# Designing a minibinder against a Campylobacterota DUF86 domain-containing protein

Target sequence: MYDKEIVIDLLHHMIDATEKILHRNRDICSIDDYLQDDNSLMLLDSICMQLIAIGEAVKKIDKETDKKLFKNYTTIPWREVAGMRDILSHHYFDLNAEVVYEVTTEHILNLQTVLKEILNDYP

Starting binder sequence: SPYREIARAIKERGPDSYLVQIMARYLEKLIDKFENAPPGEREALEEMIEDLIEMIEEFIERLENN

Computed backbone of the complex, before any changes:
């Protein structure tokens, strides 16, 4: 069927990535805060890399589980999460700031909560 | 411009996705810059618009075909 140890490891890595994002984003109050200077842009890039890693982990888990794991957790738009690399890898810095701000302020905490629920429910 | 019709189609008839809506709004901003740009800047902006349209359409296709 699928390797449960690989799926558990990927879920933990995703949770770790959400913790890094929340921490790195702790002082951001607006989209423009990402665009102030080189240090702010490096911060934005670091958050993008974590979001991309989360999206890649979603794809790996879907492939490993034949899309059967995430189907029962419908409050997360897993297809959009999986597509994060397609959006963030094209170096549109203003677009990336808008996407990251929306994800981090409106969606990342719910994603983390659901990932923890999946781990607790995992047989 | 043909770009504005594409941006409108994405916003009005695209999938129910906040990421698609963000990208469509950004596309509108690029189109605004393109239409107001001096001639020396228009070619680069047009390339950015065309690349972004392709990216948005590929993302929508993946959402709908999964």
């Amino acid at each position: 069927m699928y390797d449960k140890e690989i799926v558990i490891d990927l879920l933990h890595h995703m949770i770790d990535a959400t913790e890094k994002i929340l921490h790195r984003n702790r002082d951001i109050c607006s989209i423009d805060d990402y665009l102030q200077d080189d240090n702010s842009l490096m911060l934005l890039d670091s958050i993008c890399m974590q979001l991309i890693a989360i999206g890649e982990a979603v794809k790996k888990i879907d492939k490993e589980t034949d899309k059967k794991l995430f189907k029962n957790y419908t409050t997360i738009p897993w297809r959009e999460v999986a597509g994060m690399r397609d959006i963030l890898s094209h170096h549109y810095f203003d677009l990336n700031a808008e996407v990251v701000y929306e994800v981090t302020t409106e969606h990342i905490l719910n994603l983390q909560t659901v990932l923890k629920e999946i781990l607790n429910d995992y047989p | 411009s043909p770009y504005r019709e594409i941006a409108r189609a994405i916003k009005e008839r695209g999938p129910d996705s906040y990421l698609v809506q963000i990208m469509a709004r950004y596309l509108e901003k690029l189109i605004d810059k393109f239409e107001n740009a001096p001639p020396g800047e228009r070619e680069a902006l047009e390339e950015m618009i065309e690349d972004l349209i392709e990216m948005i359409e590929e993302f929508i296709e993946r959402l709908e075909n999964n």

All structures and binding outcomes here were computed, not measured.

## Step 1: Position 52

Against the target, the variant with L to A at position 52 was predicted to perform far worse than the incumbent, the starting design. Binder L52, in helix 3, had packed against target Y92, and with alanine no reliable binding pose emerged. The tyrosine ring probably needed a larger nonpolar partner than a methyl group. The swap was discarded.

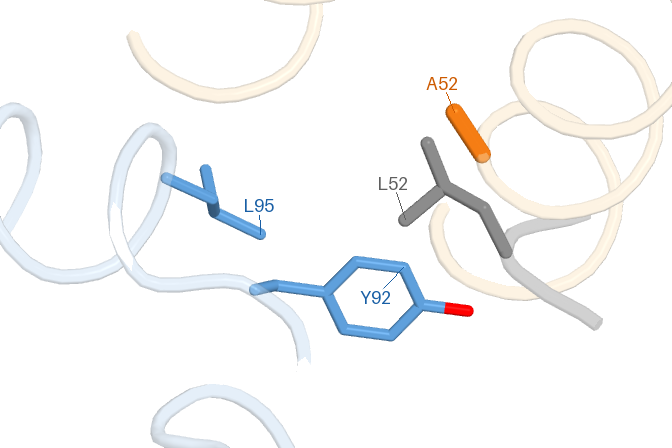
L to A at binder position 52 near target Y92 and L95, with the old side chain gray, the new one orange and target residues blue. Throughout, dashed lines are the polar contacts of just the one model drawn; a bond that most other predictions lack is treated as absent in the text.

## Step 2: Positions 19 and 52

With L to I at position 19 and L to T at position 52, predicted affinity was lower. In helix 2, I19 still lay against target E80 and I87 but exchanged V99 for M84. Small, polar T52 made no lasting contact, although binder D51 picked up target Y92. Either swap could have been responsible, and neither was kept.

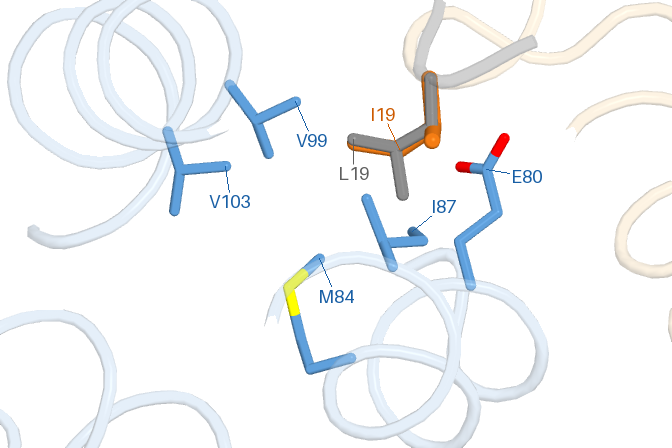
L to I at position 19, with target E80, M84, I87, V99 and V103.

## Step 3: Positions 22 and 62

Set against the incumbent, the variant with I to V at position 22 and R to S at position 62 showed about the same predicted binding. V22, in helix 2, held on to target V99 and E102 and added E98. In helix 3, S62 gave up arginine's salt bridge to target D86 and formed a backbone hydrogen bond to R79. The bridge looked dispensable, unless other gains masked its loss. The incumbent stayed.

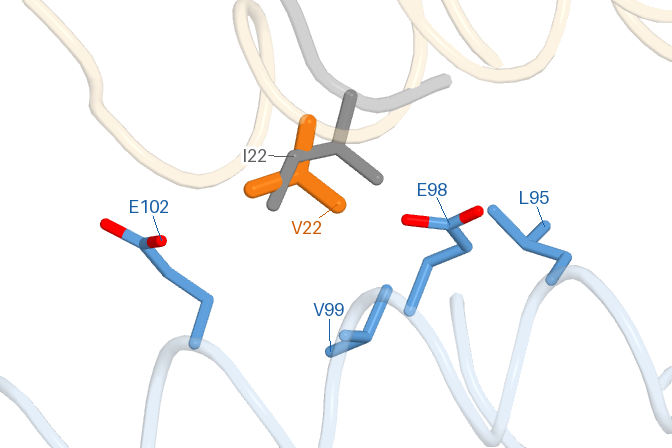
I to V at position 22, with target L95, E98, V99 and E102.

## Step 4: Positions 26 and 63

The variant with Y to R at position 26 and L to R at position 63 performed far worse in the prediction. Binder Y26, in helix 2, had covered target Y92, D94 and L95, while L63, late in helix 3, had rested on R79 and E80. No credible pose remained. Flexible, charged arginines may have been poor substitutes for those packing surfaces, and both were rejected.

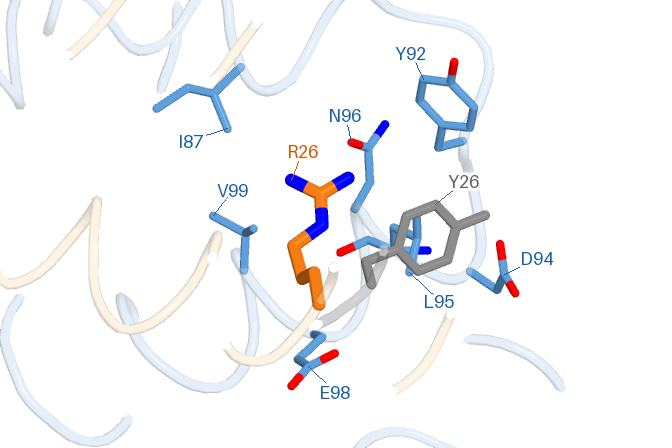
Y to R at position 26, with target residues including Y92, D94 and L95.

## Step 5: Positions 62 and 66

Swapping R to M at position 62 and N to D at position 66 left predicted affinity essentially unchanged. M62 only grazed target R79 and G83. At the binder's tail, D66 brushed target K67 and R79, losing asparagine's packing and backbone hydrogen bond to R79. Again the D86 salt bridge vanished without evident cost. The incumbent remained.

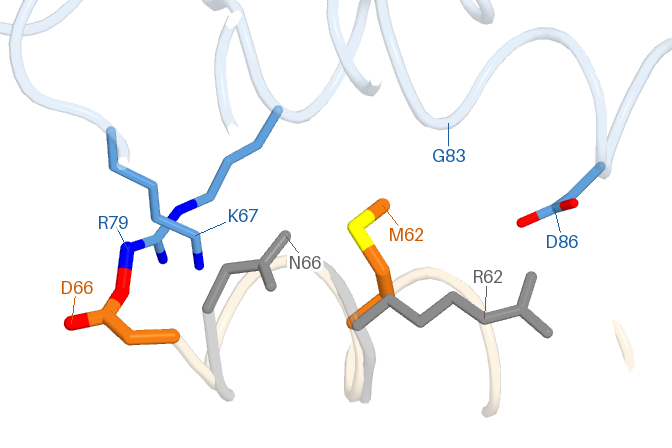
R to M at position 62 and N to D at position 66, with target K67, R79, G83 and D86.

## Step 6: Positions 29 and 59

With K to E at position 29 and F to R at position 59, computed binding was inferior, and no pose was trustworthy. Binder K29 had formed a salt bridge with target E98, which glutamate would tend to repel. F59, in helix 3, had lain across target E80, G83 and I87, where glycine leaves room for a flat ring. Either loss could explain the result, and both swaps were dropped.

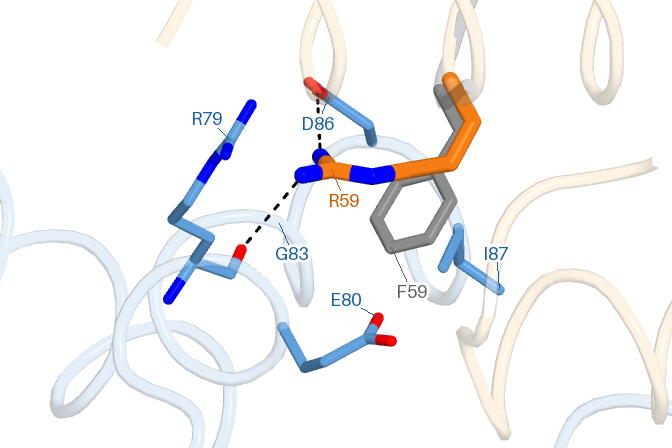
F to R at position 59, with target R79, E80, G83, D86 and I87.

## Step 7: Position 48

The variant with M to A at position 48 was predicted to perform on par with the incumbent. Binder M48, in helix 3, had packed on target Y92 and made a backbone hydrogen bond to it, whereas alanine hardly reached it. Position 48 thus appeared much less important than 52, despite sharing its partner. Methionine stayed.

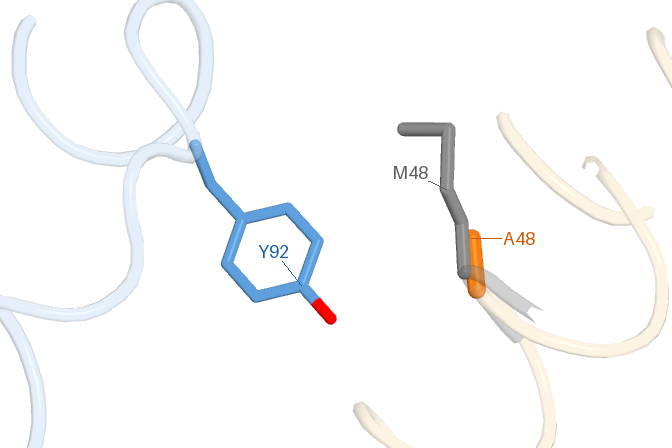
M to A at position 48, beside target Y92.

## Step 8: Positions 17 and 19

Once S to E at position 17 and L to I at position 19 were in the sequence, predicted affinity was far lower, with no dependable pose. Binder S17, in the loop before helix 2, had hydrogen-bonded to target E80. Glutamate plausibly introduced repulsion there, though the branched I19 may also have hurt. Neither was retained.

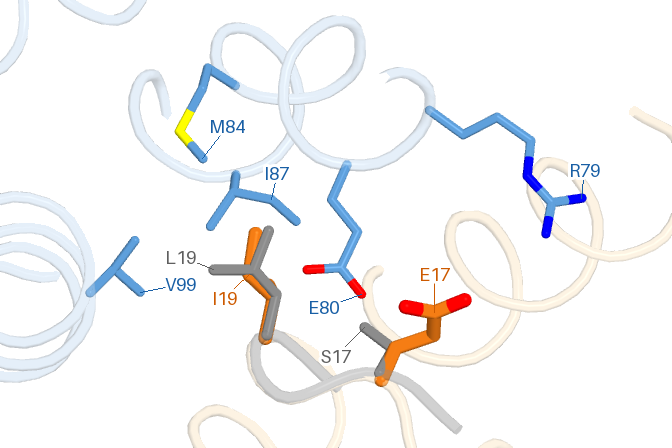
S to E at position 17 and L to I at position 19, with target R79, E80, M84, I87 and V99.

## Step 9: Positions 19 and 26

Modelled binding was inferior with L to M at position 19 and Y to V at position 26. M19 preserved leucine's partners and added a backbone hydrogen bond to target E80. V26 touched target L95 and E98 but lost Y92 and D94. The missing ring was a plausible cause, although contacts also shifted elsewhere. The pair was set aside.

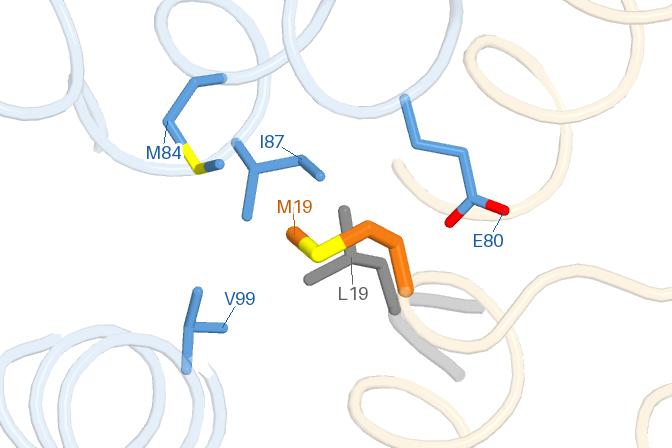
L to M at position 19, with target E80, M84, I87 and V99.

## Step 10: Position 62

The variant with R to Y at position 62 performed far better in the prediction. In place of the salt bridge to target D86, Y62 packed against target R79 and G83 and hydrogen-bonded to their backbone. A rigid ring with a hydroxyl seemed to suit this exposed stretch of helix, offering a fit that arginine, serine and methionine had not. Binder L63 lost its packing and Y26 left target Y92, yet this variant became the incumbent.

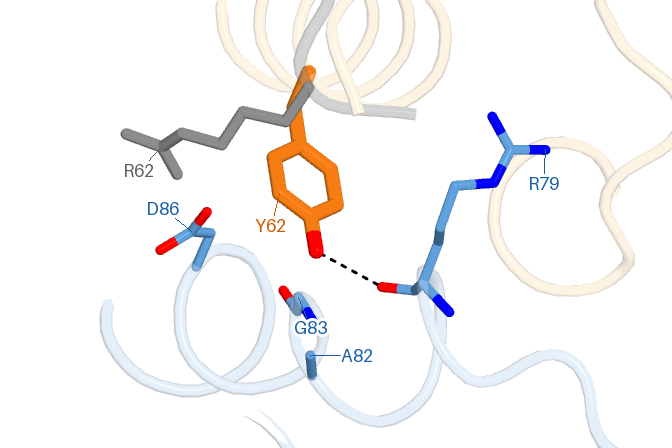
R to Y at position 62, with target R79, A82, G83 and D86.

## Step 11: Positions 18 and 52

Against the new incumbent, Y to F at position 18 with L to I at position 52 was predicted to perform better. F18, early in helix 2, kept its contacts with target E80, E102, V103 and H107 and added P77, suggesting the hydroxyl was unnecessary. L52 had by now only skimmed target L95, whereas I52 packed on Y92. Binder R25 also gained a salt bridge to target E102, and D51 a hydrogen bond to Y92. Credit could not be divided, and both swaps were carried forward.

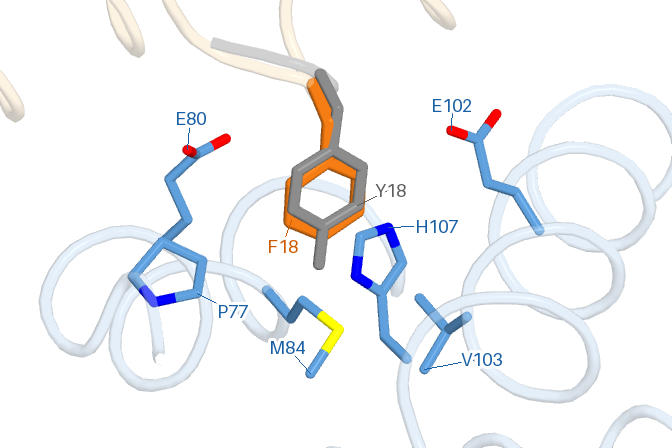
Y to F at position 18, with target P77, E80, M84, E102, V103 and H107.

## Step 12: Positions 16 and 22

With D to E at position 16 and I to G at position 22, predicted affinity fell. Binder D16, in a loop, had scarcely met target E80, and E16 made no stable contact. G22 lost isoleucine's packing on target E98, V99 and E102. Glycine removes a side chain and tends to loosen helices, making it the likelier culprit. Both were discarded.

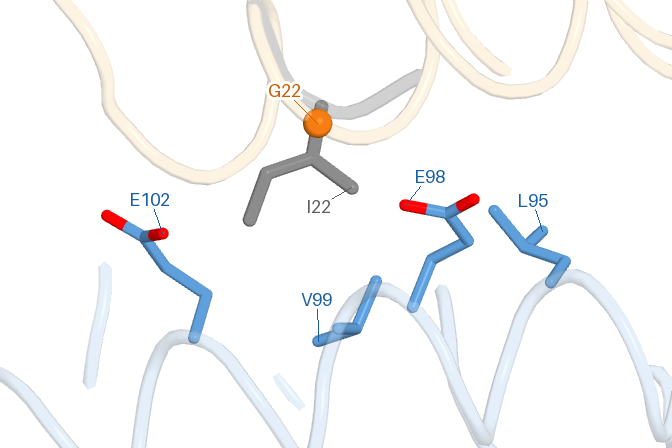
I to G at position 22, with target L95, E98, V99 and E102.

## Step 13: Positions 17 and 26

Computed binding was far inferior with S to Q at position 17 and Y to M at position 26. Q17 leaned on target E80 without serine's hydrogen bond, while M26 retained target D94 and L95 and added E98. The lost bond or lost ring may have mattered, but the contacts did not explain so large a drop. The incumbent held.

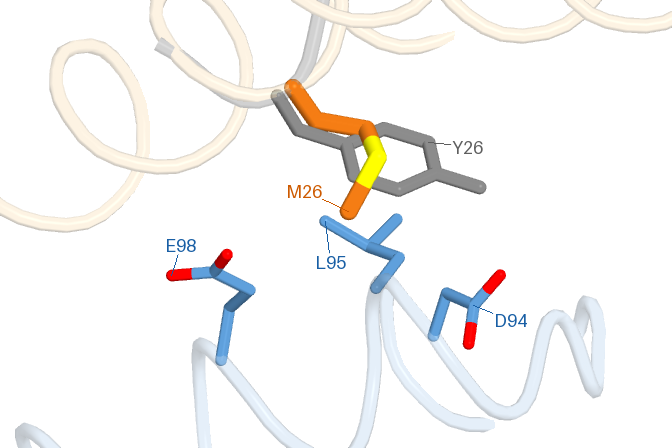
Y to M at position 26, with target D94, L95 and E98.

## Step 14: Positions 26 and 55

The variant with Y to P at position 26 and M to L at position 55 performed far worse in the prediction. P26 exchanged target D94 for E98, and proline, lacking a backbone hydrogen-bond donor, probably strained helix 2. L55, in helix 3, kept target I87, H90 and Y92 but lost L95. Binder M48 and D51 also let go of target Y92. The pair was rejected.

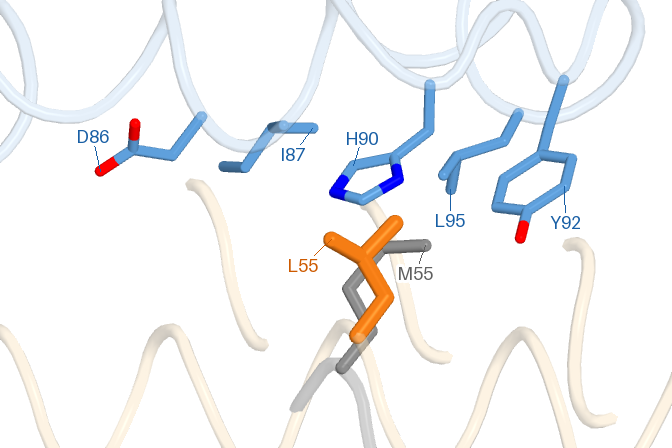
M to L at position 55, with target D86, I87, H90, Y92 and L95.

## Step 15: Positions 22 and 55

Combining I to V at position 22 with M to L at position 55 was predicted to perform better than the incumbent. V22 kept isoleucine's partners, and L55 again packed on target I87, H90 and Y92. Binder Y26 gained target E98, but L19 lost V99 and M23 lost L95, so the contacts offered no clear explanation. The result did point to proline as the main problem in step 14. Both swaps entered the incumbent.

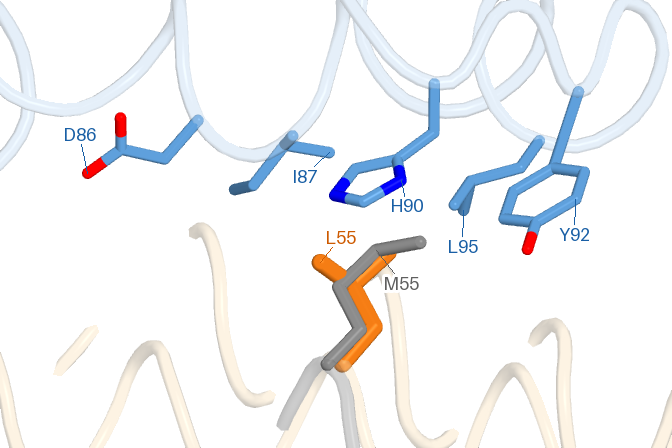
M to L at position 55, with target D86, I87, H90, Y92 and L95.

## Step 16: Positions 62 and 64

With Y to E at position 62 and E to Y at position 64, predicted affinity was lower. E62 lost the packing and hydrogen bonding to target R79 and G83, and put a negative charge near target D86. Y64 made no persistent contact where glutamate had grazed target R79. Moving the tyrosine along helix 3 apparently could not replace its fit at 62, and neither swap was kept.

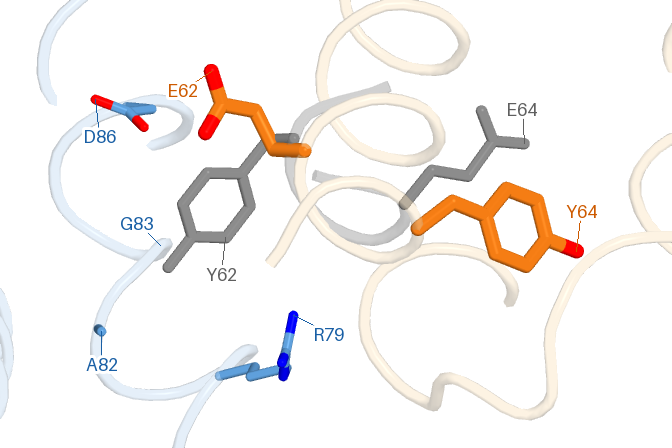
Y to E at position 62 and E to Y at position 64, with target R79, A82, G83 and D86.

## The final design and what the target favors

The best design came from step 15 and carried F18, V22, I52, L55 and Y62. It was predicted to bind far better than the starting design, with a confidently modelled interface.

Final binder sequence: SPYREIARAIKERGPDSFLVQVMARYLEKLIDKFENAPPGEREALEEMIEDIIELIEEFIEYLENN

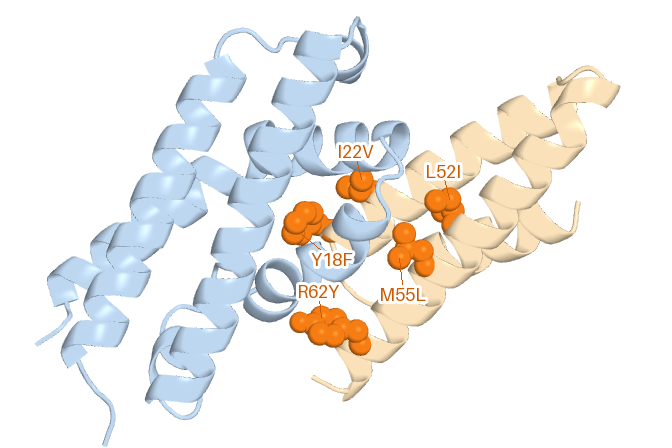
The final complex, with the target pale blue, the binder pale orange and side chains that differ from the start as orange spheres.

On binder helix 3, the predictions most clearly favored tyrosine at 62, against target R79 and G83, and a bulky aliphatic residue at 52, against target Y92. Between them, L55 and F59 covered the surface around target I87. Position 48 tolerated alanine, and the salt bridge to target D86 appeared expendable.

Around helix 2, the evidence came from paired swaps and was less certain. It favored a small hydrogen-bonding serine at 17 by target E80, an aromatic ring at 18 by V103 and H107, leucine at 19 by I87, and valine or isoleucine at 22 by V99. Every variant lacking tyrosine at 26, which covered target D94 and L95, was predicted to bind worse. Binder R25 and K29 supplied positive charges for target E102 and E98.

The predictions argued against small residues at 52, glycine or proline within helix 2, arginine in place of packing residues at 26, 59 and 63, and glutamate at 17, 29 or 62, where it would approach the target's own acidic side chains.